User: Which surface of the target, UPF0102 protein COT17_04970 from unclassified Elusimicrobiota, does this 80-residue minibinder cover?

Target: MRSIGGEYEEKASKYLEGLGYGIVERNFTIRGGEVDIVAREGGDTVFIEVKARRNASFGGPFEAVTPAKRRRIVKTALFYLKKNGIKIENIRFDVLGITEAGGKTEFELIKDAFYAEGYYV

Starting binder: SLQELFDLLLPLLPADDDDGMERIIEILRRLIIPRGYTMRIIFTIDDNVPVPGGDDGDPNDPNGPRRRRITVRVIITPRQ

The predicted pose of the binder on its target:
Amino acid sequence: MRSIGGEYEEKASKYLEGLGYGIVERNFTIRGGEVDIVAREGGDTVFIEVKARRNASFGGPFEAVTPAKRRRIVKTALFYLKKNGIKIENIRFDVLGITEAGGKTEFELIKDAFYAEGYYV
Amino acid sequence: SLQELFDLLLPLLPADDDDGMERIIEILRRLIIPRGYTMRIIFTIDDNVPVPGGDDGDPNDPNGPRRRRITVRVIITPRQ
């Protein structure tokens, strides 16, 4: 699966800002992991995976983030926490799906989509 | 709770909006989900909705007037 294009990253950022997210960083990358968007919302630091599709699968669920992708996102988030002095109880993982086709756009934001099971700092 | 979650995408809505949508977005911005739950917020923006009851009233006219329709759904489920 390709990483999302810049146009979808921009759409994601505007959508999230409209819902009260404060975008902190985009495309945060370490060796072995990456997170598409880091933001603040509701007192949490939120790590957001963005997915995009162009077919007419409106209303259908996006596939869950694979276990391998979750591990990379969590690894990246833990590094971010240590770098910035953020407590693990103040983080969240969200998924944002964007579907576009035929003059129709759908945004599906899944708040608290998964958690950092089995990790310790 | 669920009915409180609608005012979407003000930075992305260039058309004339009613005050109801702005109020819904403010509700969504303030909602806090309980621990152990996932909230799915789904906004659908359709720019190709035929204008009902127009001059010809034909929703299949490819040259007929179109309007934007925005729908919002919120689903709260236990996190798996």
């Amino acid at each position: 699966m390709r990483s999302i294009g810049g146009e979808y990253e921009e759409k994601a950022s505007k959508y999230l800002e409209g819902l009260g997210y404060g975008i902190v960083e985009r495309n945060f990358t370490i060796r072995g992991g990456e997170v598409d968007i880091v933001a603040r919302e509701g007192g949490d630091t939120v790590f957001i995976e963005v997915k995009a599709r162009r077919n007419a699968s409106f209303g259908g669920p996006f596939e869950a983030v694979t276990p391998a992708k979750r591990r990379r996102i969590v690894k990246t988030a833990l590094f971010y926490l240590k770098k910035n002095g953020i407590k693990i109880e103040n983080i969240r993982f969200d998924v944002l799906g964007i579907t576009e086709a035929g003059g129709k756009t759908e945004f599906e934001l899944i708040k608290d989509a998964f958690y950092a099971e089995g990790y310790y700092v | 709770s669920l009915q409180e979650l609608f005012d979407l995408l003000l930075p992305l809505l260039p058309a004339d909006d009613d005050d109801g949508m702005e109020r819904i977005i403010e509700i969504l911005r303030r909602l806090i989900i309980p621990r152990g739950y996932t909230m799915r917020i789904i906004f659908t923006i359709d720019d190709n909705v035929p204008v009902p009851g127009g001059d010809d009233g034909d929703p299949n006219d490819p040259n007929g007037p179109r309007r934007r329709r925005i729908t919002v759904r919120v689903i709260i489920t236990p996190r798996q």

Model: It covers an exposed strand edge and a neighboring helix. The binder's strand, around Met39 to Ile45, pairs backbone to backbone with the target's Thr105 to Lys111. Its helix rests on target Gly18, Leu19 and Gly20, and its Arg79 reaches target Asp112 and Tyr115. All structures and outcomes here come from a predictive model, with no binding measured.

User: Each trial mutates the binder and is compared with the incumbent, the best design so far. What does D7I/R40D/D47N/R79V do?

Model: It brings a large predicted loss, with no reliable pose. Binder Arg40 and Arg79 normally form salt bridges with target Glu108 and Asp112. Removing both positive charges and putting an acid beside Glu108 is a plausible cause, though the other mutations may contribute.

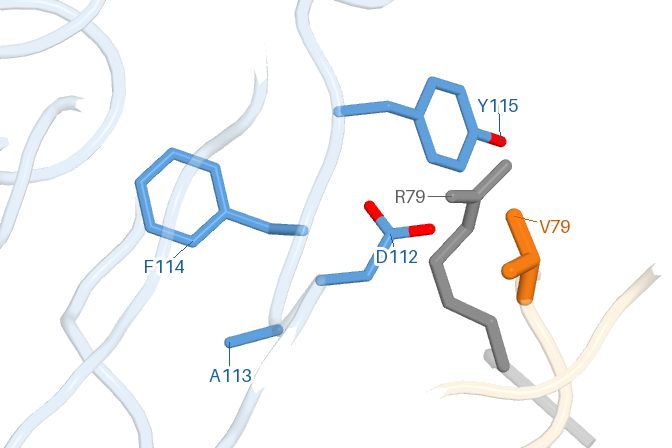
R79V overlaid on the earlier pose near Asp112 and Tyr115, with the old side chain gray, the new one orange and target residues blue. Here and below, any dashes link polar atoms that lie close in one sampled model; the text counts only contacts that most of the models share.

User: And P14L/F43I?

Model: The prediction is essentially unchanged. Like phenylalanine, isoleucine at binder strand position 43 packs against target Tyr15 and pairs with the Phe107 backbone, so a ring seems dispensable. Position 14 has no lasting target contact either way.

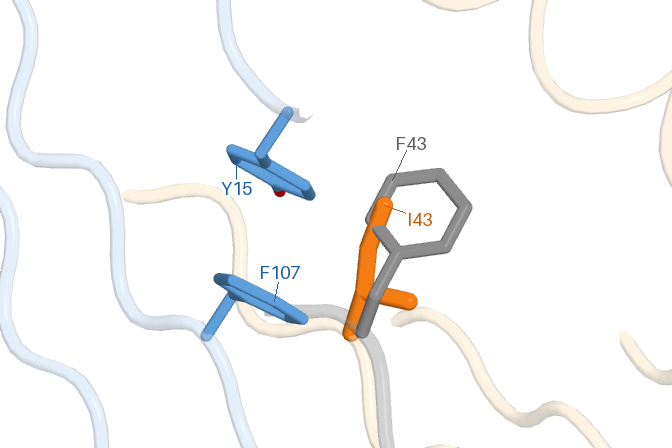
F43I beside target Tyr15 and Phe107.

User: What about P11A?

Model: The calculation is indifferent. Neither residue at this loop position engages the target steadily. Elsewhere, binder Arg40 gains packing on target Glu108, while binder Ile33 loses it on Lys111.

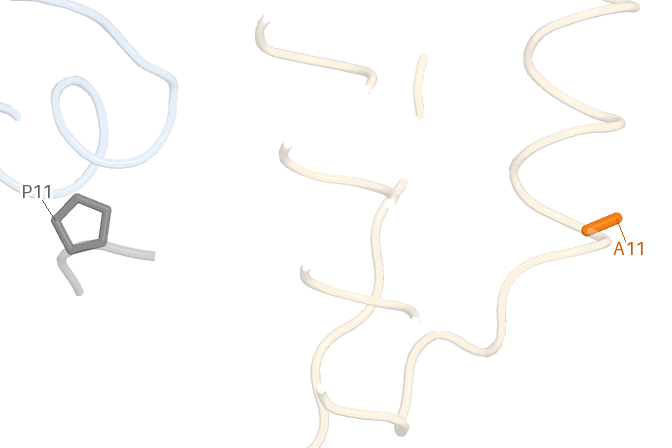
P11A, with the old binder overlaid on the new pose and no target residue close enough to draw.

User: How does L8I/R40S/I41L/I42F fare?

Model: It is strongly disfavored by the calculation, and the pose becomes uncertain. Serine cannot replace Arg40's salt bridge. The binder also gives up strand-friendly isoleucines: Ile41, paired with target Leu109, and Ile42, lying over Glu106 and Glu108. These effects cannot be separated from altering Leu8, which touches target Tyr15.

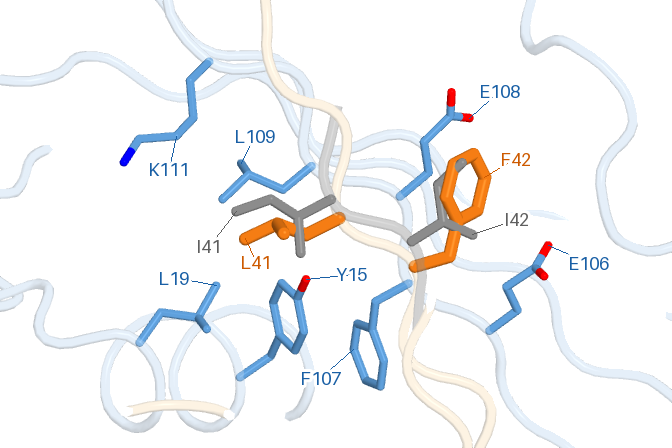
I41L and I42F near target Glu106, Phe107, Glu108 and Leu109.

User: What happens with R29E/R40H/F43L/R79M?

Model: The predicted loss is large, and no dependable pose emerges. Both salt-bridging arginines go, along with binder Arg29, which hydrogen-bonds to the target's Gly18 backbone. Glutamate cannot donate that bond, but no single mutation can be blamed.

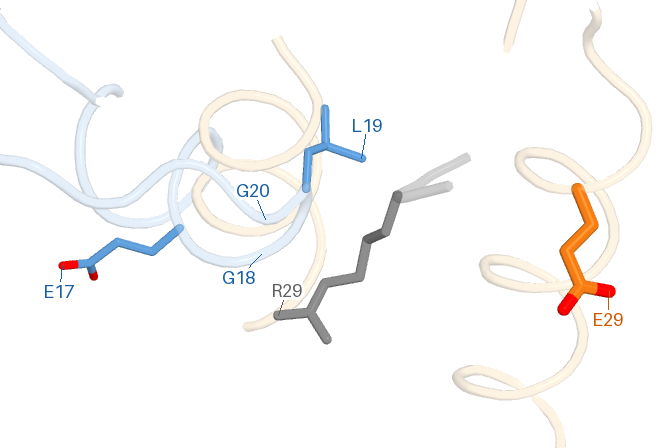
R29E overlaid on the earlier pose near target Gly18, Leu19 and Gly20.

User: And F43I/D46M?

Model: This is a predicted loss, without a trustworthy pose. Since F43I is tolerated alongside P14L, suspicion falls on D46M. Binder Asp46 lies against target Lys104, where a negative charge may help.

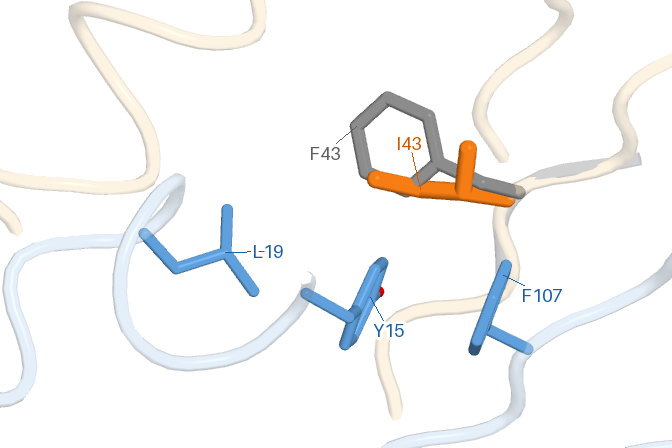
F43I near target Tyr15, Leu19 and Phe107.

User: What comes of L12Q/R29Q/I42K/I45N?

Model: The calculation strongly disfavors it and cannot place the binder with confidence. Besides losing Arg29, the binder trades Ile42 and Ile45 for polar residues. Asparagine is a poor strand former and seems ill suited to Ile45's place against target Phe107.

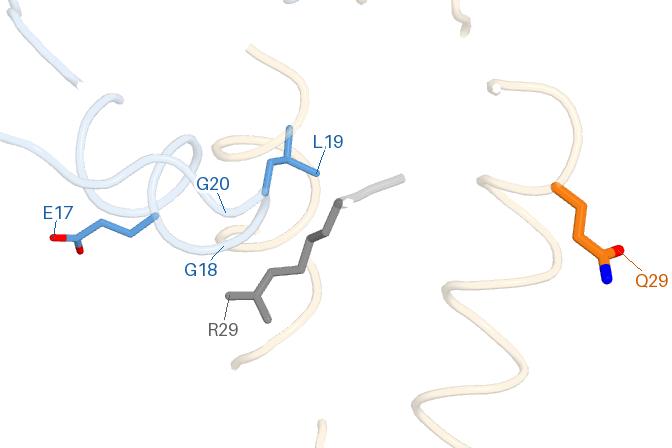
R29Q overlaid on the earlier pose near target Gly18, Leu19 and Gly20.

User: And L12H?

Model: There is no real predicted change, so the starting design remains the incumbent. This loop position makes no steady target contact as leucine or histidine.

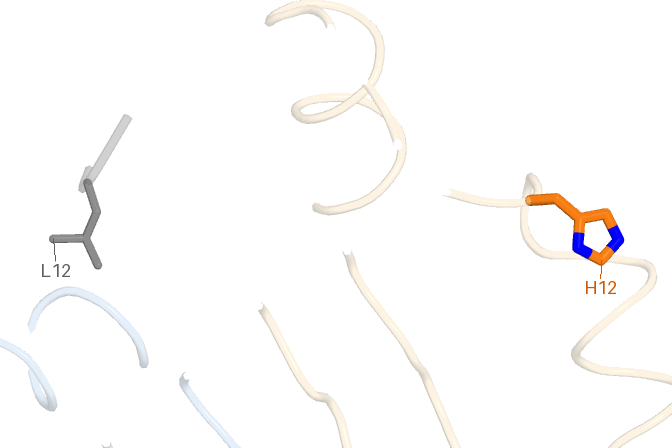
L12H, with the old binder overlaid on the new pose and no target residue within drawing range.

User: What does I25L do?

Model: It gives a predicted gain and becomes the incumbent. In the binder's helix, Ile25 only grazes target Gly18, whereas leucine packs against Gly18 and Leu19. Moving the branch farther from the backbone probably improves the fit, and leucine also suits helices. The gain comes despite binder Ile45 losing its packing on target Phe107, and binder Asn48 its hydrogen bond to Gly102.

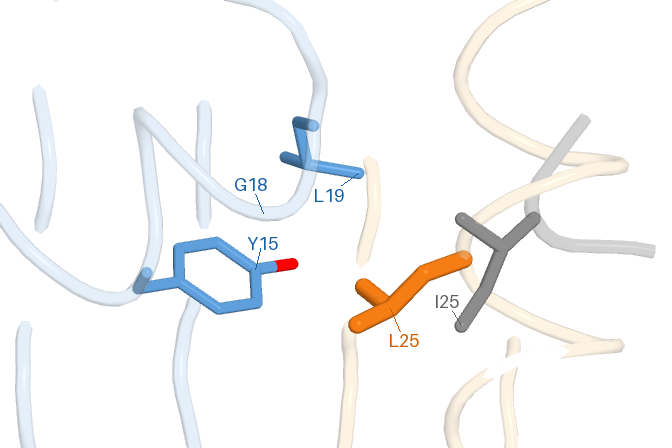
I25L beside target Tyr15, Gly18 and Leu19.

User: How about L31Q/R40K?

Model: A large predicted loss follows, with the pose unresolved. Lysine keeps the charge but may not reproduce Arg40's fit with target Glu108 and Ile110. Binder Leu31 only brushes target Lys111, yet could matter to the binder's own fold.

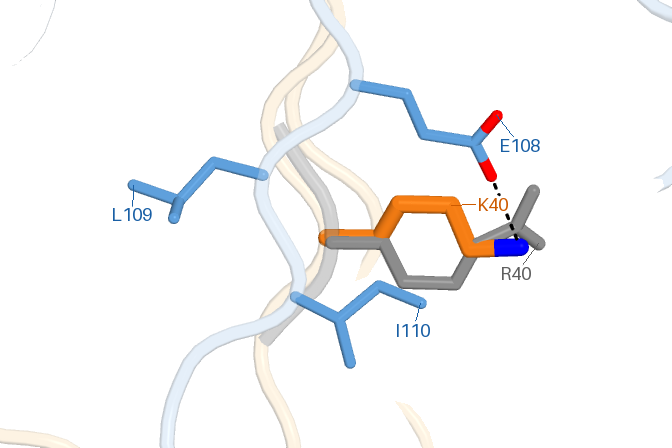
R40K near target Glu108, Leu109 and Ile110.

User: And I42R/D47S?

Model: The pair is disfavored by the calculation. Replacing an isoleucine that packs on target Glu106 and Glu108, Arg42 forms a salt bridge with Glu108 and a hydrogen bond to the Gly59 backbone. Ser47 keeps the backbone bond to target Gly103, while binder Ile33 loses its packing on Lys111. These contacts do not clearly explain the loss, but extra polar bonds evidently guarantee nothing.

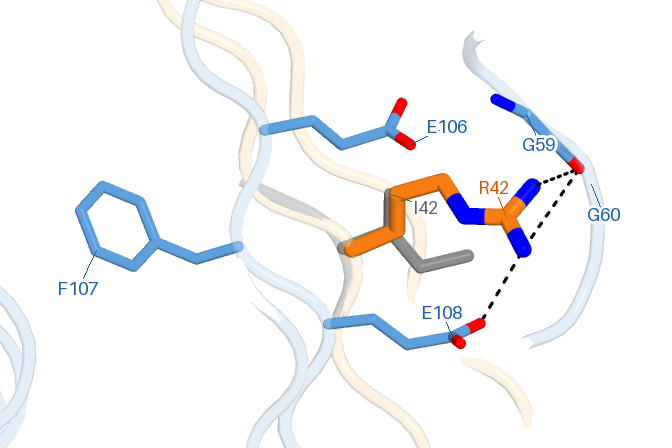
I42R near target Gly59, Glu106 and Glu108.

User: What about R29A/D47E?

Model: The result is a large predicted loss and an unreliable pose. Alanine lacks the reach for Arg29's hydrogen bond to target Gly18 and its packing on Leu19 and Gly20. Lengthening binder Asp47 might also disturb the loop that meets target Gly103.

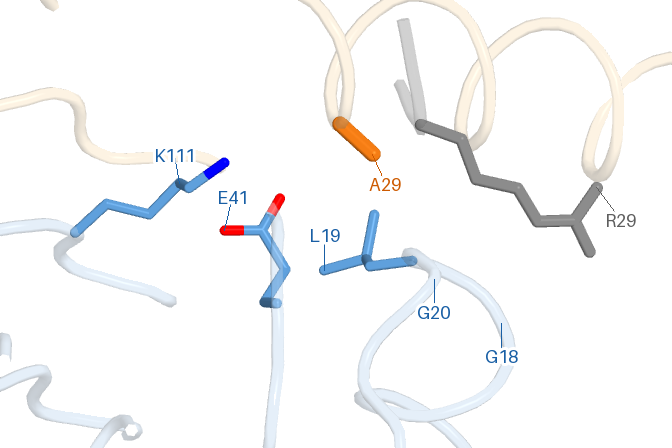
R29A near target Gly18, Leu19 and Gly20.

User: And Y37F/F43M?

Model: This pair is favored by the calculation and carried forward. Position 37 stays in faint contact with target Lys111 and Asp112. Met43 keeps the packing on target Tyr15 and the backbone pairing with Phe107, while packing against Phe107 passes from position 43 to binder Ile45. Flexible methionine may let the strand settle better, though neither mutation is tested alone.

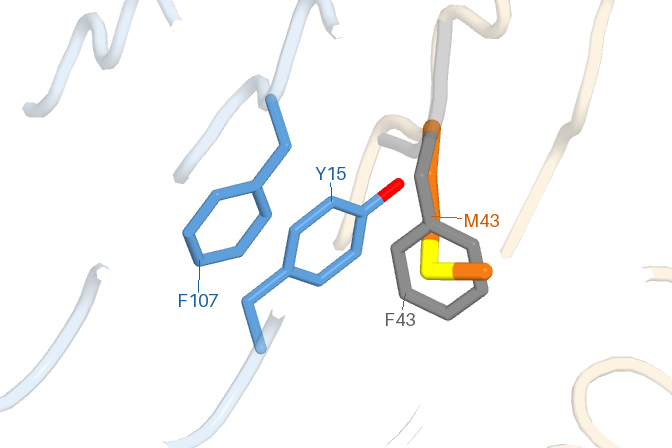
F43M beside target Tyr15 and Phe107.

User: What does R29V/L31V/I33Q/M39W do?

Model: It produces a large predicted loss. Val29 gives up the contacts with target Gly18 to Gly20, and binder Leu25 and Leu28 lose packing on Gly18 and Leu19, respectively. Gln33 hydrogen-bonds to target Lys111 and Trp39 preserves Met39's contacts there, but these and some new contacts elsewhere apparently cannot offset the altered helix packing.

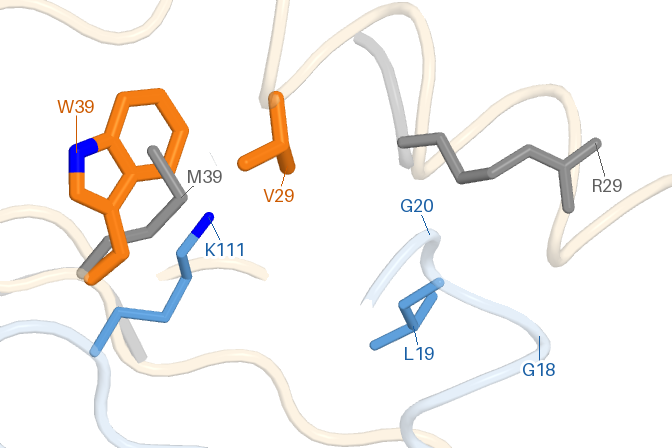
M39W and R29V with target Gly18, Leu19, Gly20 and Lys111.

User: How does L28T/I33T/D47T/N48D fare?

Model: The calculation disfavors it heavily and finds no convincing pose. Smaller, more polar threonines replace binder Leu28, against target Leu19, and binder Ile33, against Lys111 and Asp112. Lost packing is a plausible cause, as are the loop changes near target Gly102 and Gly103.

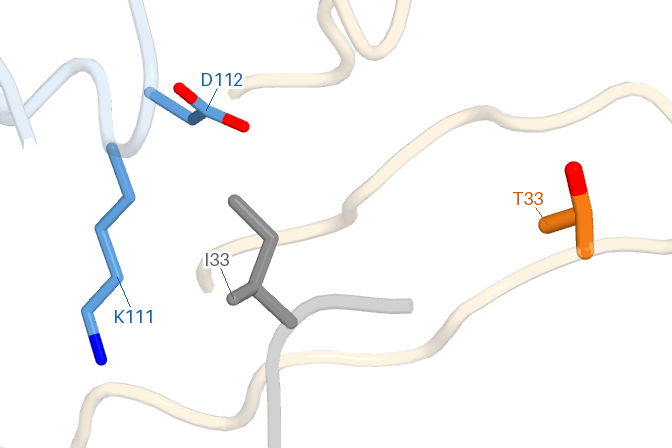
I33T overlaid on the earlier pose near target Lys111 and Asp112.

User: And L31Q/D46Y?

Model: The predicted loss is large, with the binder's placement uncertain. Tyrosine puts a bulky, neutral ring where binder Asp46 meets target Lys104. However, L31Q also appears in an earlier large loss, so either could be responsible.

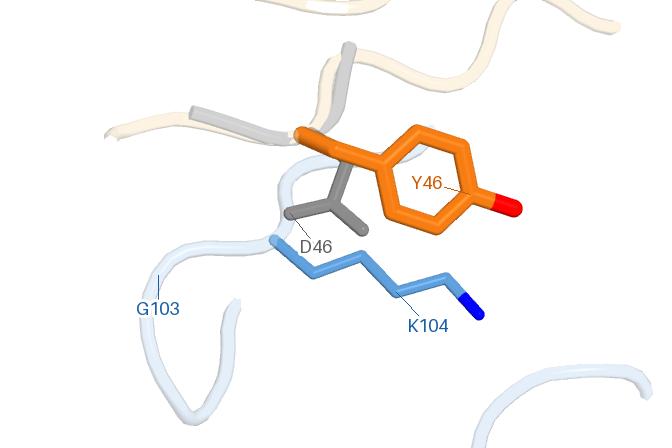
D46Y near target Gly103 and Lys104.

User: What about R79A?

Model: Alone, it causes a predicted loss. Alanine still touches target Tyr115 but loses both the packing and the salt bridge with Asp112. That supports a long, positive side chain near the binder's C-terminus.

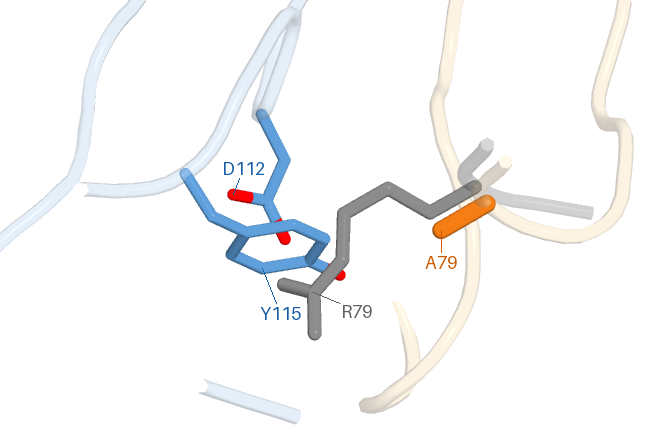
R79A beside target Asp112 and Tyr115.

User: And L9E/P14I/I32P/T38S?

Model: Together they yield a predicted gain and form the new incumbent. Ser38 keeps threonine's hydrogen bond to the target's Asp112 backbone, and the other mutated positions have no steady target contact before or after. Binder Arg79 adds packing on target Phe114. The benefit may be indirect, through the binder's shape, and cannot be assigned to one mutation.

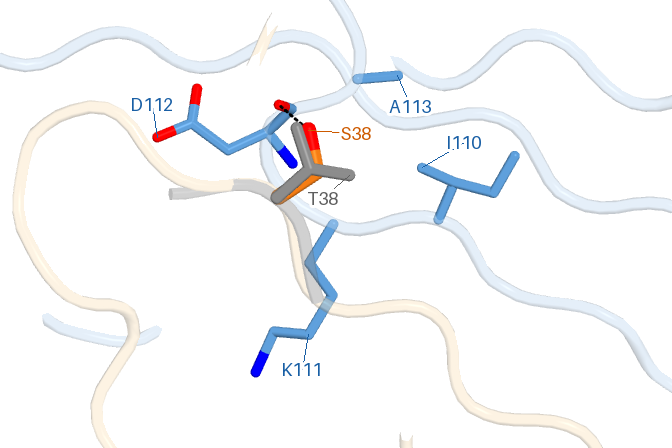
T38S near target Lys111, Asp112 and Ala113.

User: What happens with R29M/F37L/I45V/D46E?

Model: It is strongly disfavored by the calculation. Met29 still packs on target Leu19 and Gly20 but loses the hydrogen bond to Gly18. The shorter Val45 keeps its backbone pairing with target Thr105 but loses the packing on Phe107. Glu46 stays against target Lys104, and Leu37 remains peripheral, so the lost contacts are the likelier causes.

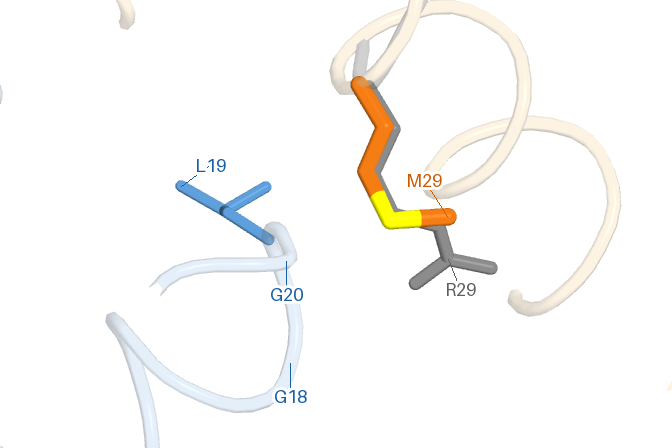
R29M beside target Gly18, Leu19 and Gly20.

User: Which design is best overall, and what does this target want?

Model: The best carries L9E/P14I/I25L/I32P/Y37F/T38S/F43M, a large predicted gain over the start, with a confidently modelled interface.

Final binder: SLQELFDLELPLLIADDDDGMERILEILRRLPIPRGFSMRIIMTIDDNVPVPGGDDGDPNDPNGPRRRRITVRVIITPRQ

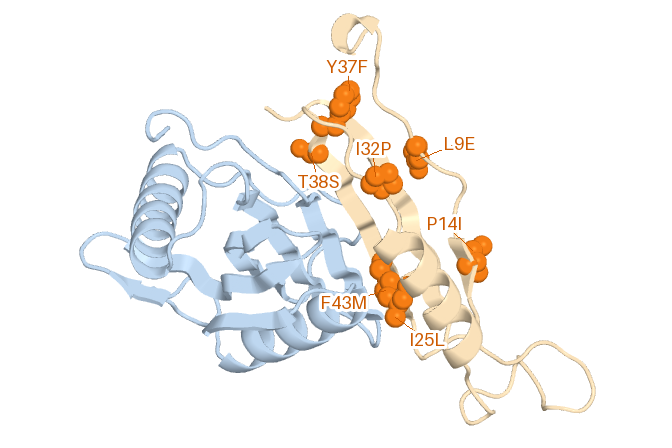
The final complex, with the target pale blue, the binder pale orange and side chains that differ from the start as orange spheres.

The predictions favor a binder strand paired along target Thr105 to Lys111, with hydrophobic side chains: isoleucine at 41 and 42, methionine at 43 against Tyr15, and isoleucine at 45 against Phe107. In the binder's helix, they favor leucines at 25 and 28 against target Leu19, with Arg29 bonding to the Gly18 backbone. Around these, binder Arg40 and Arg79 pair with target Glu108 and Asp112, binder Ile33 covers Lys111, and binder Asp46 meets Lys104.

The clearest single-mutation evidence supports Leu25 and Arg79, while the rest is inferred from combinations and contacts. The calculations argue against replacing the three interface arginines, swapping packing residues for small or polar ones, or putting a bulky neutral residue at 46.